Scientist: The site on the HSA domain of the Saccharomyces cerevisiae helicase SWR1 is a stretch of helix where greasy side chains lie among charged ones. How does a minibinder cover the first kind while accommodating the second?

The target sequence is ISYFYKQQDLQIHTDHLINQGIHMSKLFRSSTKARIARAKKVSQMIEQHFKHVAGAEERKAKEEERHKKSLAR

The starting binder, 94 residues long, is MSDLEKAQLAVAVINKNRQILDSVEKRSANGEMSIDEIIDELESIAKSSAPAIRTADKYIEDNKDEAAEEIKKIRDEFLIRLQKFAKSYLAALQ

Structure prediction before any mutation:
Amino acid sequence: ISYFYKQQDLQIHTDHLINQGIHMSKLFRSSTKARIARAKKVSQMIEQHFKHVAGAEERKAKEEERHKKSLAR
Amino acid sequence: MSDLEKAQLAVAVINKNRQILDSVEKRSANGEMSIDEIIDELESIAKSSAPAIRTADKYIEDNKDEAAEEIKKIRDEFLIRLQKFAKSYLAALQ
Repeated sequence: ISYFYKQQDLQIHTDHLINQGIHMSKLFRSSTKARIARAKKVSQMIEQHFKHVAGAEERKAKEEERHKKSLAR
Repeated sequence: MSDLEKAQLAVAVINKNRQILDSVEKRSANGEMSIDEIIDELESIAKSSAPAIRTADKYIEDNKDEAAEEIKKIRDEFLIRLQKFAKSYLAALQ
């Protein structure tokens, strides 16, 4: 599905508008660099959620493996 | 409050944030949101989801009942969708 390409098109149009405004292009250009930094921070927060979940799943899997080995004896 | 009741409240937060994510996806596709608004909403969703995910994780880790399996399904579906949308949208900025 081309959902990503539609979002890319919106981003391109937004960048074009930035280049045409005087005050707004300055704020928008500074906002673009800050926007990328915020996007990286948000991506890191989401990845932290996945890392926490992976740790919890690993602890549960190790406990279940020990249980199975104990019962097999 | 019981461990199950705490987990149920956490699921309610996750479901609410999934509905907000659904709205963000729809509105962004329709051109109804600026890029800054999308980043704001994703940040809000990620921040408000953190304690709920922690509570859900603890219940899932400690329990093997049907509730734990349903909570795991809800958590996993939410996180996968959140990550997928954020990667698609935030990668376009770089």

Colleague: We can compare substitutions in the binder, each round against the best design so far, the baseline. All structures and binding outcomes here are computed, not measured.

Scientist: Could I39L, in helix 2, boost affinity for the target?

Colleague: No, predicted binding stays level. Binder Ile39 rests against target Arg35 and Arg38, whereas leucine meets target Arg38 and Ala39, and binder Leu90 loses target Val42. The two similar side chains appear to serve equally, and the baseline stays.

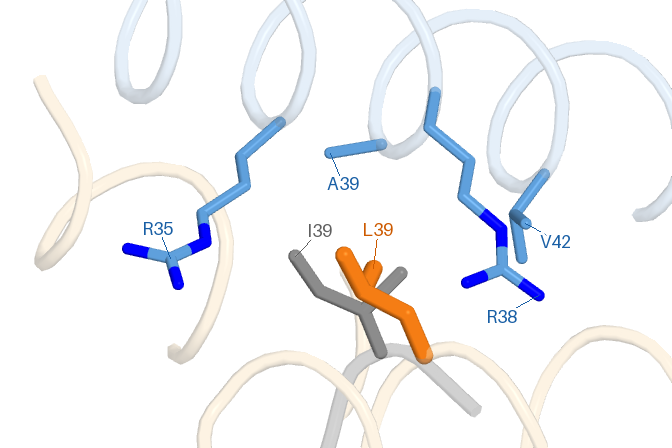
I39L beside target Arg35, Arg38, Ala39 and Val42, with the old side chain gray, the new one orange and target residues blue. Each close-up shows one of several predicted models, with close polar atoms joined by dashes; a bond that most other predictions lack is treated as absent in the text.

Scientist: Claim: D57T in helix 2 with Q83R in helix 3 improves predicted binding. Agree or disagree?

Colleague: Agree, it is predicted to bind far better. Binder residue 83 still lies against target Phe50, but its hydrogen bond to target Glu47 becomes a salt bridge. Binder Thr57 touches target His52 without the hydrogen bond that aspartate makes. Arginine plausibly suits its spot by combining a long nonpolar stem with a positive tip, though the credit cannot be divided. Both substitutions enter the baseline.

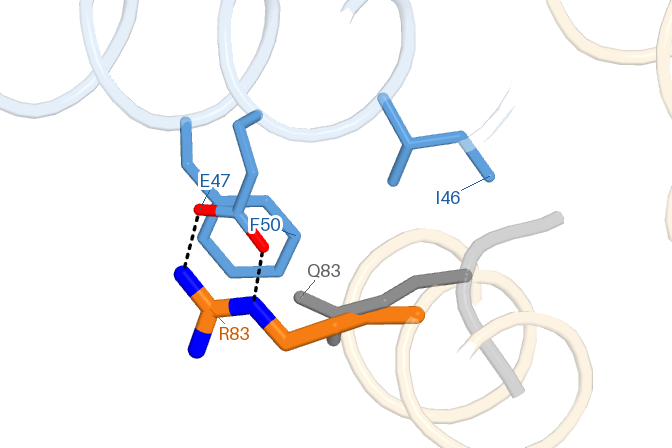
Q83R beside target Ile46, Glu47 and Phe50.

Scientist: What's the verdict on A46F, in helix 2?

Colleague: Unfavourable, with far weaker predicted binding. Binder Ala46 makes a backbone hydrogen bond to target His49. Phenylalanine replaces that with packing against target Met45, Ile46 and His49, while binder Asp36 loses its salt bridge to target Arg35 and binder Ile39 leaves that arginine too. The rigid ring may disturb how the helix sits. Alanine stays.

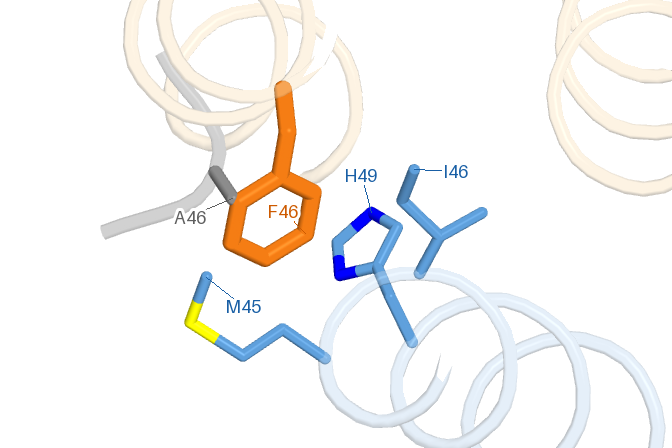
A46F beside target Met45, Ile46 and His49.

Scientist: Could Y89H, in helix 3, strengthen binding?

Colleague: No, binding is expected to stay level. Neither tyrosine nor histidine holds a consistent contact with the target, which fits that result. The baseline keeps Tyr89.

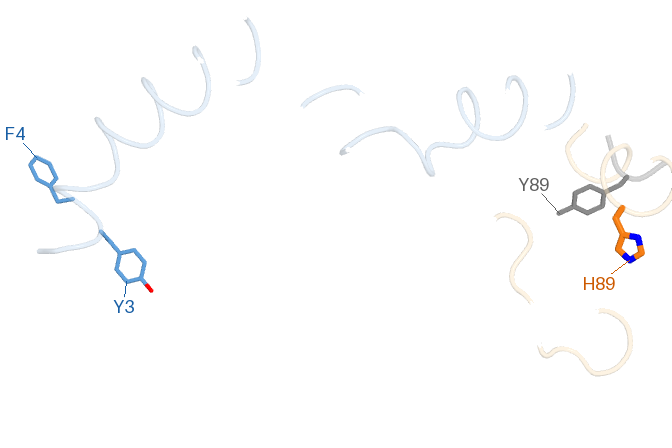
Y89H with target Tyr3 and Phe4.

Scientist: Claim: R54T in helix 2 with R83W in helix 3 gives a better predicted binder. Agree or disagree?

Colleague: Disagree; it is modelled as far worse. Binder Thr54 only grazes target His52, where arginine packs. Binder Trp83 keeps target Phe50 and meets target Phe4, Tyr5 and Gln8 in a shifted pose, but the salt bridge to target Glu47 is gone. Losing that charge pair is a plausible cause, although either substitution could contribute. Neither is kept.

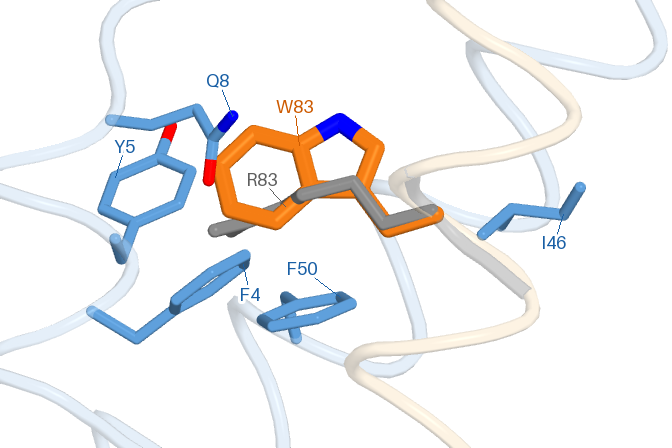
R83W with target Phe4, Tyr5, Gln8, Ile46 and Phe50, the old binder overlaid on the new pose.

Scientist: What's the verdict on R54L with E61Y, both in helix 2?

Colleague: Unfavourable: computed binding weakens. Binder Leu54 packs against target His52, as arginine does. Binder Tyr61 gives up glutamate's salt bridge to target Arg59, adding contact with target Lys60 and a hydrogen bond to target Glu63. Binder Ile80 also leaves target Phe50. Two charged residues become greasier beside a polar stretch, which may suit it poorly. The baseline stands.

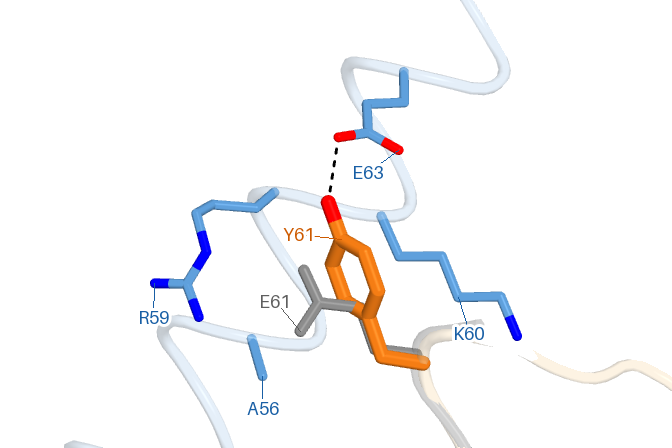
E61Y beside target Ala56, Arg59, Lys60 and Glu63.

Scientist: Could A46T in helix 2 with R75V in helix 3 raise affinity?

Colleague: No, the pair is predicted to reduce it. Binder Thr46 keeps the backbone hydrogen bond to target His49 and adds packing against target Val42, Met45 and Ile46. Binder Val75 still touches target Val53 but cannot replace arginine's salt bridge to target Glu57. The binder also shifts on the target. The lost bridge or threonine's branched shape might be responsible, and neither substitution carries forward.

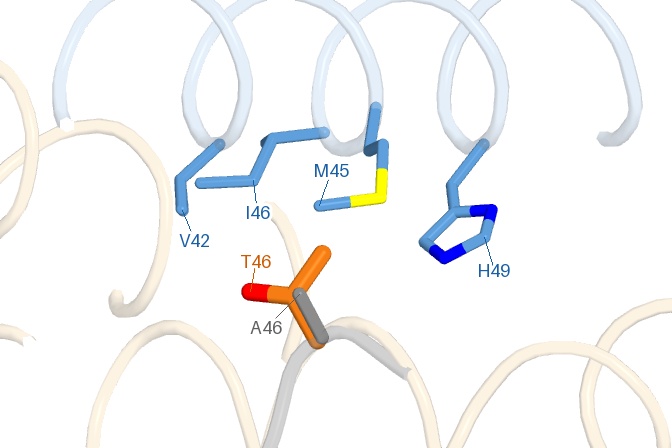
A46T with target Val42, Met45, Ile46 and His49, the old binder overlaid on the new pose.

Scientist: Claim: L93W with Q94I, at the binder's C-terminal end, improves modelled binding. Agree or disagree?

Colleague: Disagree; the prediction is about equal. Binder Leu93 and Gln94 only brush the target. Tryptophan settles against target Arg35, and isoleucine against target Ala39 and Lys40. Meanwhile binder Lys47 loses target Met45 and binder Ile80 loses target Phe50, so gains and losses may cancel. The baseline is unchanged.

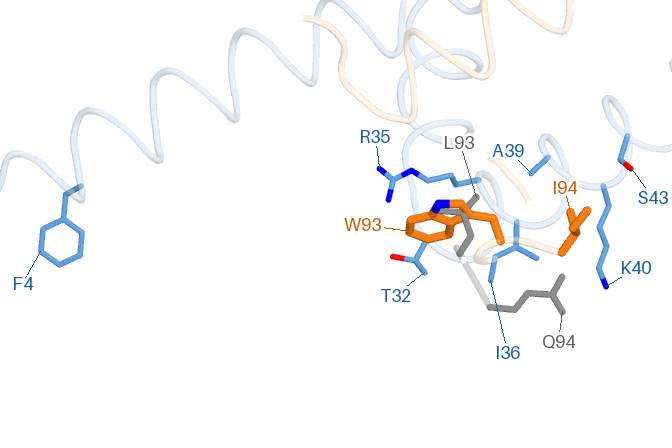
L93W and Q94I with target Phe4, Thr32, Arg35, Ile36, Ala39, Lys40 and Ser43.

Scientist: What's the verdict on S28I in helix 1 with S34H in the following loop?

Colleague: Neutral, with predicted binding about the same. Binder residue 28 has no lasting target contact in either form. Binder His34 reaches target Arg29, which serine does not, but this contact at the rim seems to add little. Both serines stay.

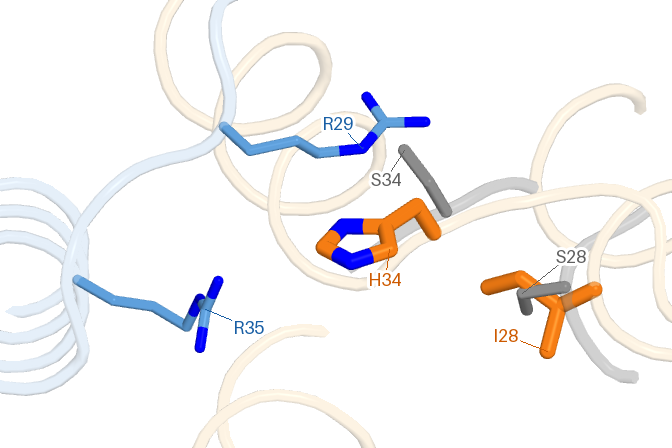
S34H and S28I with target Arg29 and Arg35, the old binder overlaid on the new pose.

Scientist: Could E61A, in helix 2, boost binding?

Colleague: No, computed binding stays level. Binder Glu61 lies against target Ala56 and forms a salt bridge with target Arg59, whereas alanine merely skims target Lys60. That bridge therefore looks dispensable, perhaps because water competes for exposed charges, and its loss alone is unlikely to explain the round with E61Y. The baseline keeps Glu61.

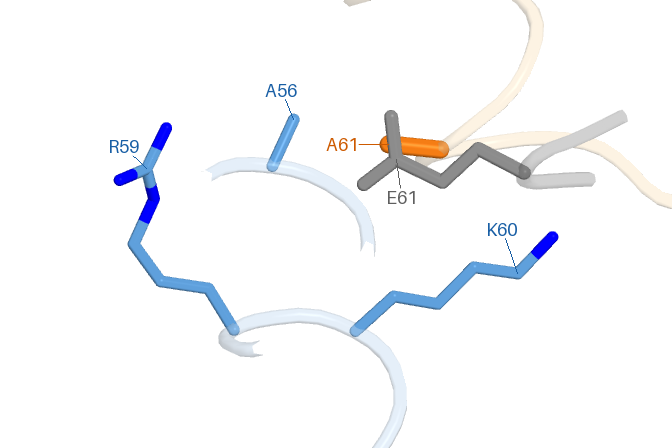
E61A beside target Ala56, Arg59 and Lys60.

Scientist: Claim: Q94E, at the binder's C-terminus, beats the baseline in predicted binding. Agree or disagree?

Colleague: Disagree; it is computed to be about equal. Glutamine lightly touches target Ile36 and Lys40, and glutamate forms a salt bridge with that lysine. The charges match, but chain ends tend to be mobile and wet, which may limit the benefit. It is not carried forward.

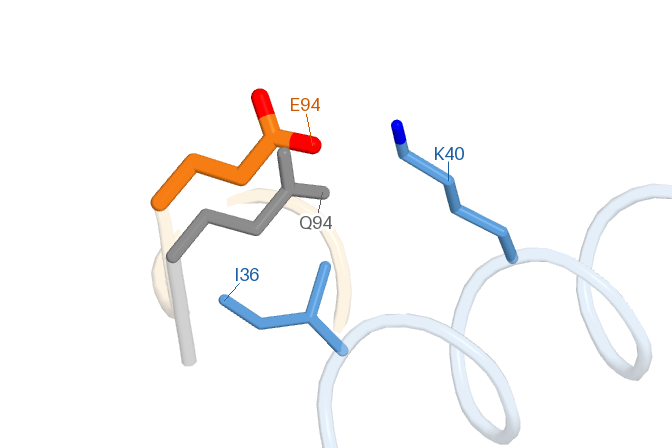
Q94E beside target Ile36 and Lys40.

Scientist: What's the verdict on D36H in helix 2 with N63D in the loop after it?

Colleague: Mildly unfavourable, with slightly weaker predicted binding. Binder Asp36 forms a salt bridge with target Arg35, while histidine hardly reaches target Arg38. Binder residue 63 trades a backbone hydrogen bond to target Lys60 for a salt bridge, and binder Ile60 loses its backbone bond to that lysine. The new charge pair may not quite repay the losses. The baseline holds.

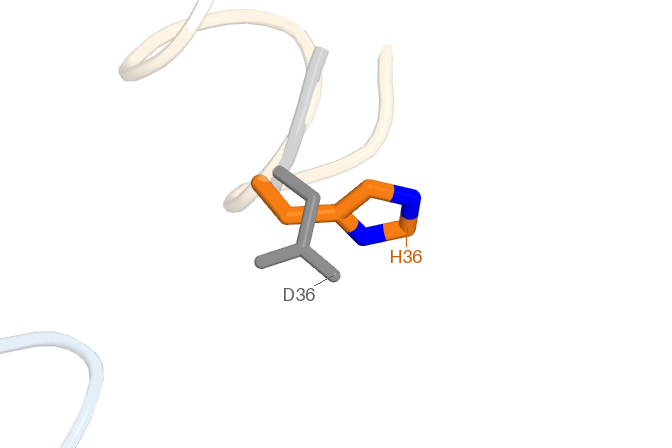
D36H, the old binder overlaid on the new pose, with no target residue near enough to draw.

Scientist: Could A92I, in helix 3, increase affinity?

Colleague: No, the prediction is that it probably reduces binding. Binder Ala92 has no stable target contact. Isoleucine meets target Tyr5, Lys6 and Leu10, outside the main site, while binder Asn63 loses its backbone bond to target Lys60 and binder Leu90 leaves target Ala39. The outlying contacts may come at the main site's expense. Alanine stays.

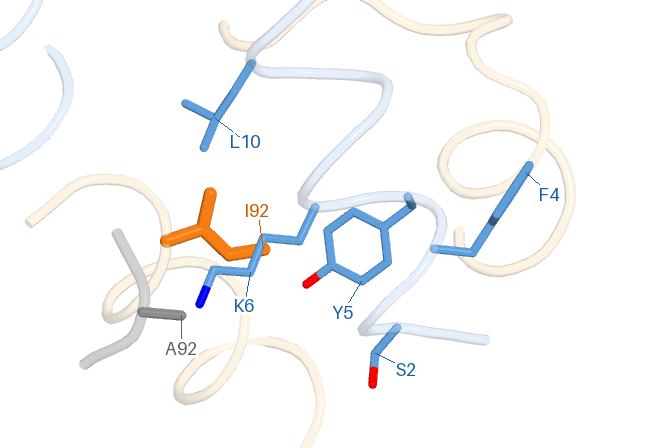
A92I with target Ser2, Phe4, Tyr5, Lys6 and Leu10.

Scientist: Claim: K64D, in the loop before helix 3, with K87N in that helix improves predicted binding. Agree or disagree?

Colleague: Agree, it is expected to bind slightly better. Binder Lys64 scarcely meets the target, whereas aspartate forms a salt bridge with target Lys60, despite lying near the like charge of target Glu64. Binder residue 87 exchanges a salt bridge with target Glu47 for a hydrogen bond to target Ser43, and binder Arg83 gains packing against target Ile46. Either substitution could supply the small gain, and both join the baseline.

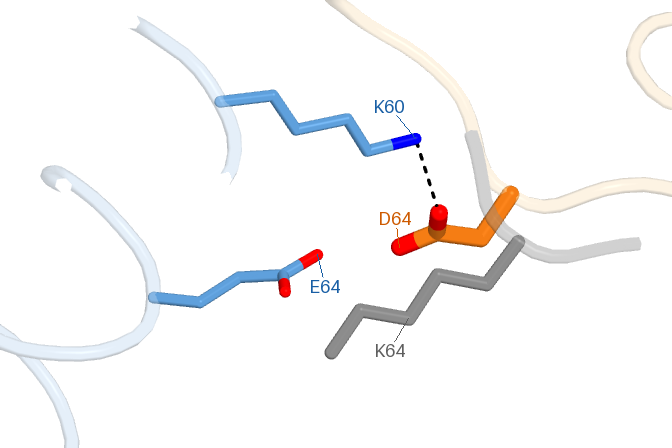
K64D beside target Lys60 and Glu64.

Scientist: What's the verdict on A46L, in helix 2?

Colleague: Neutral. Modelled binding is essentially unchanged. Leucine gives up alanine's backbone hydrogen bond to target His49 and nestles against target Val42, Met45 and Ile46, while binder Glu43, Lys47 and Arg54 lose packing. So neither added size nor the lost bond alone explains A46F; leucine may be tolerated because it is more adaptable than a ring. The baseline keeps Ala46.

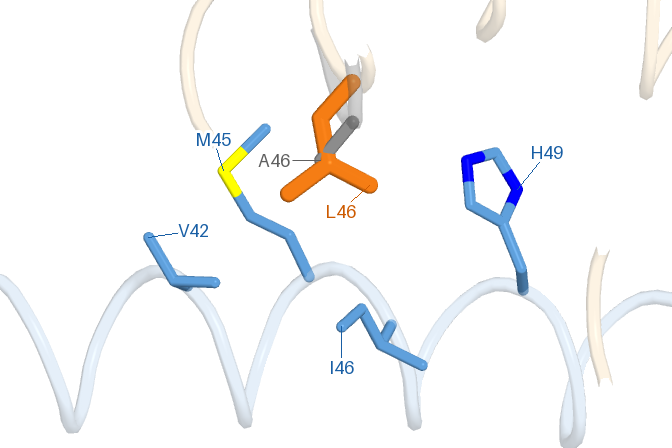
A46L with target Val42, Met45, Ile46 and His49, the old binder overlaid on the new pose.

Scientist: Could E61L in helix 2 with R83V in helix 3 tighten binding?

Colleague: No, predicted binding falls sharply. Binder Val83 retains packing against target Ile46 and Phe50 but loses the salt bridge to target Glu47. Binder Leu61 drops the bridge to target Arg59 and lies against target Ala56, Glu57 and Lys60. Since E61A is neutral, suspicion falls on the loss of binder Arg83, though leucine could do harm of its own. Neither is kept.

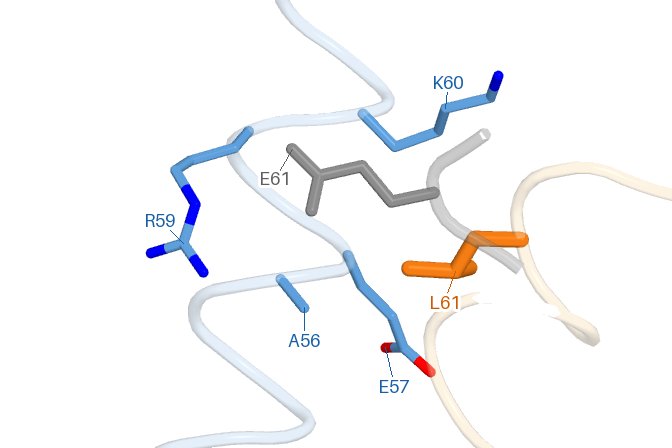
E61L beside target Ala56, Glu57, Arg59 and Lys60.

Scientist: Claim: Y89F, in helix 3, makes a better predicted binder. Agree or disagree?

Colleague: Agree, it is modelled as slightly better. Binder Tyr89 has no persistent target contact, phenylalanine just grazes target Ala39, and binder Asn87 loses its hydrogen bond to target Ser43. These contacts don't explain the gain. Phe89 enters the baseline.

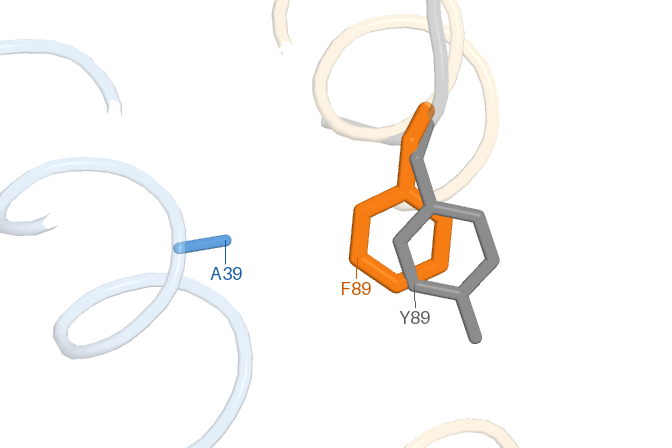
Y89F beside target Ala39.

Scientist: What's the verdict on T57N, in helix 2?

Colleague: Neutral, with no clear change in computed binding. Binder Thr57 leans on target His52, while asparagine leans on target Val53, and binder Arg54 loses its packing against target His52. Either small, uncharged polar residue seems acceptable, and threonine stays.

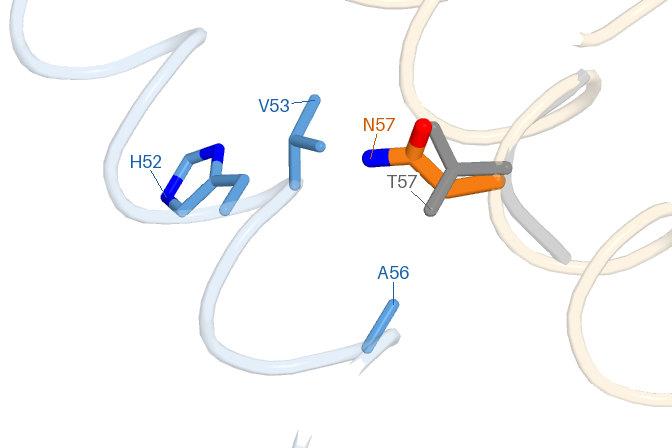
T57N with target His52, Val53 and Ala56, the old binder overlaid on the new pose.

Scientist: Which design comes out best overall?

Colleague: The one carrying D57T, K64D, Q83R, K87N and Y89F. It is predicted to bind far better than the start, and its interface is modelled with confidence.

Its sequence is MSDLEKAQLAVAVINKNRQILDSVEKRSANGEMSIDEIIDELESIAKSSAPAIRTATKYIEDNDDEAAEEIKKIRDEFLIRLRKFANSFLAALQ

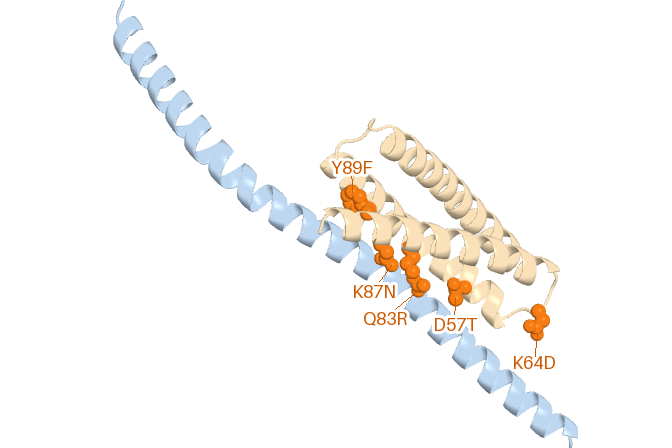
The whole final complex, with the target pale blue, the binder pale orange and side chains that differ from the start as orange spheres.

Scientist: So what does this target want from a binder?

Colleague: The predictions favor two helices laid along the site, with nonpolar packing flanked by matched charges. The strongest signal is for arginine at binder position 83, pairing with target Glu47 and lying against target Phe50. It arrives with the large gain, and both rounds that remove it fare far worse, though it never changes alone.

Binder Asp36 and Arg75, opposite target Arg35 and Glu57, also look worth keeping, again on evidence from paired substitutions. Binder Asp40 and Glu43 pair with target Arg38, while binder Leu79, Leu82 and Leu90 cover target Phe50, Ile46 and Ala39, but no round varies these.

Elsewhere in the binder, the predictions favor alanine or leucine at 46, a small uncharged residue at 57 and, slightly, phenylalanine at 89 and Asp64 together with Asn87. They argue against phenylalanine at 46, against trading Arg83 for a nonpolar side chain, and probably against isoleucine at 92. Extra contacts at the rim, whether greasy or charged, are no assurance of better predicted binding.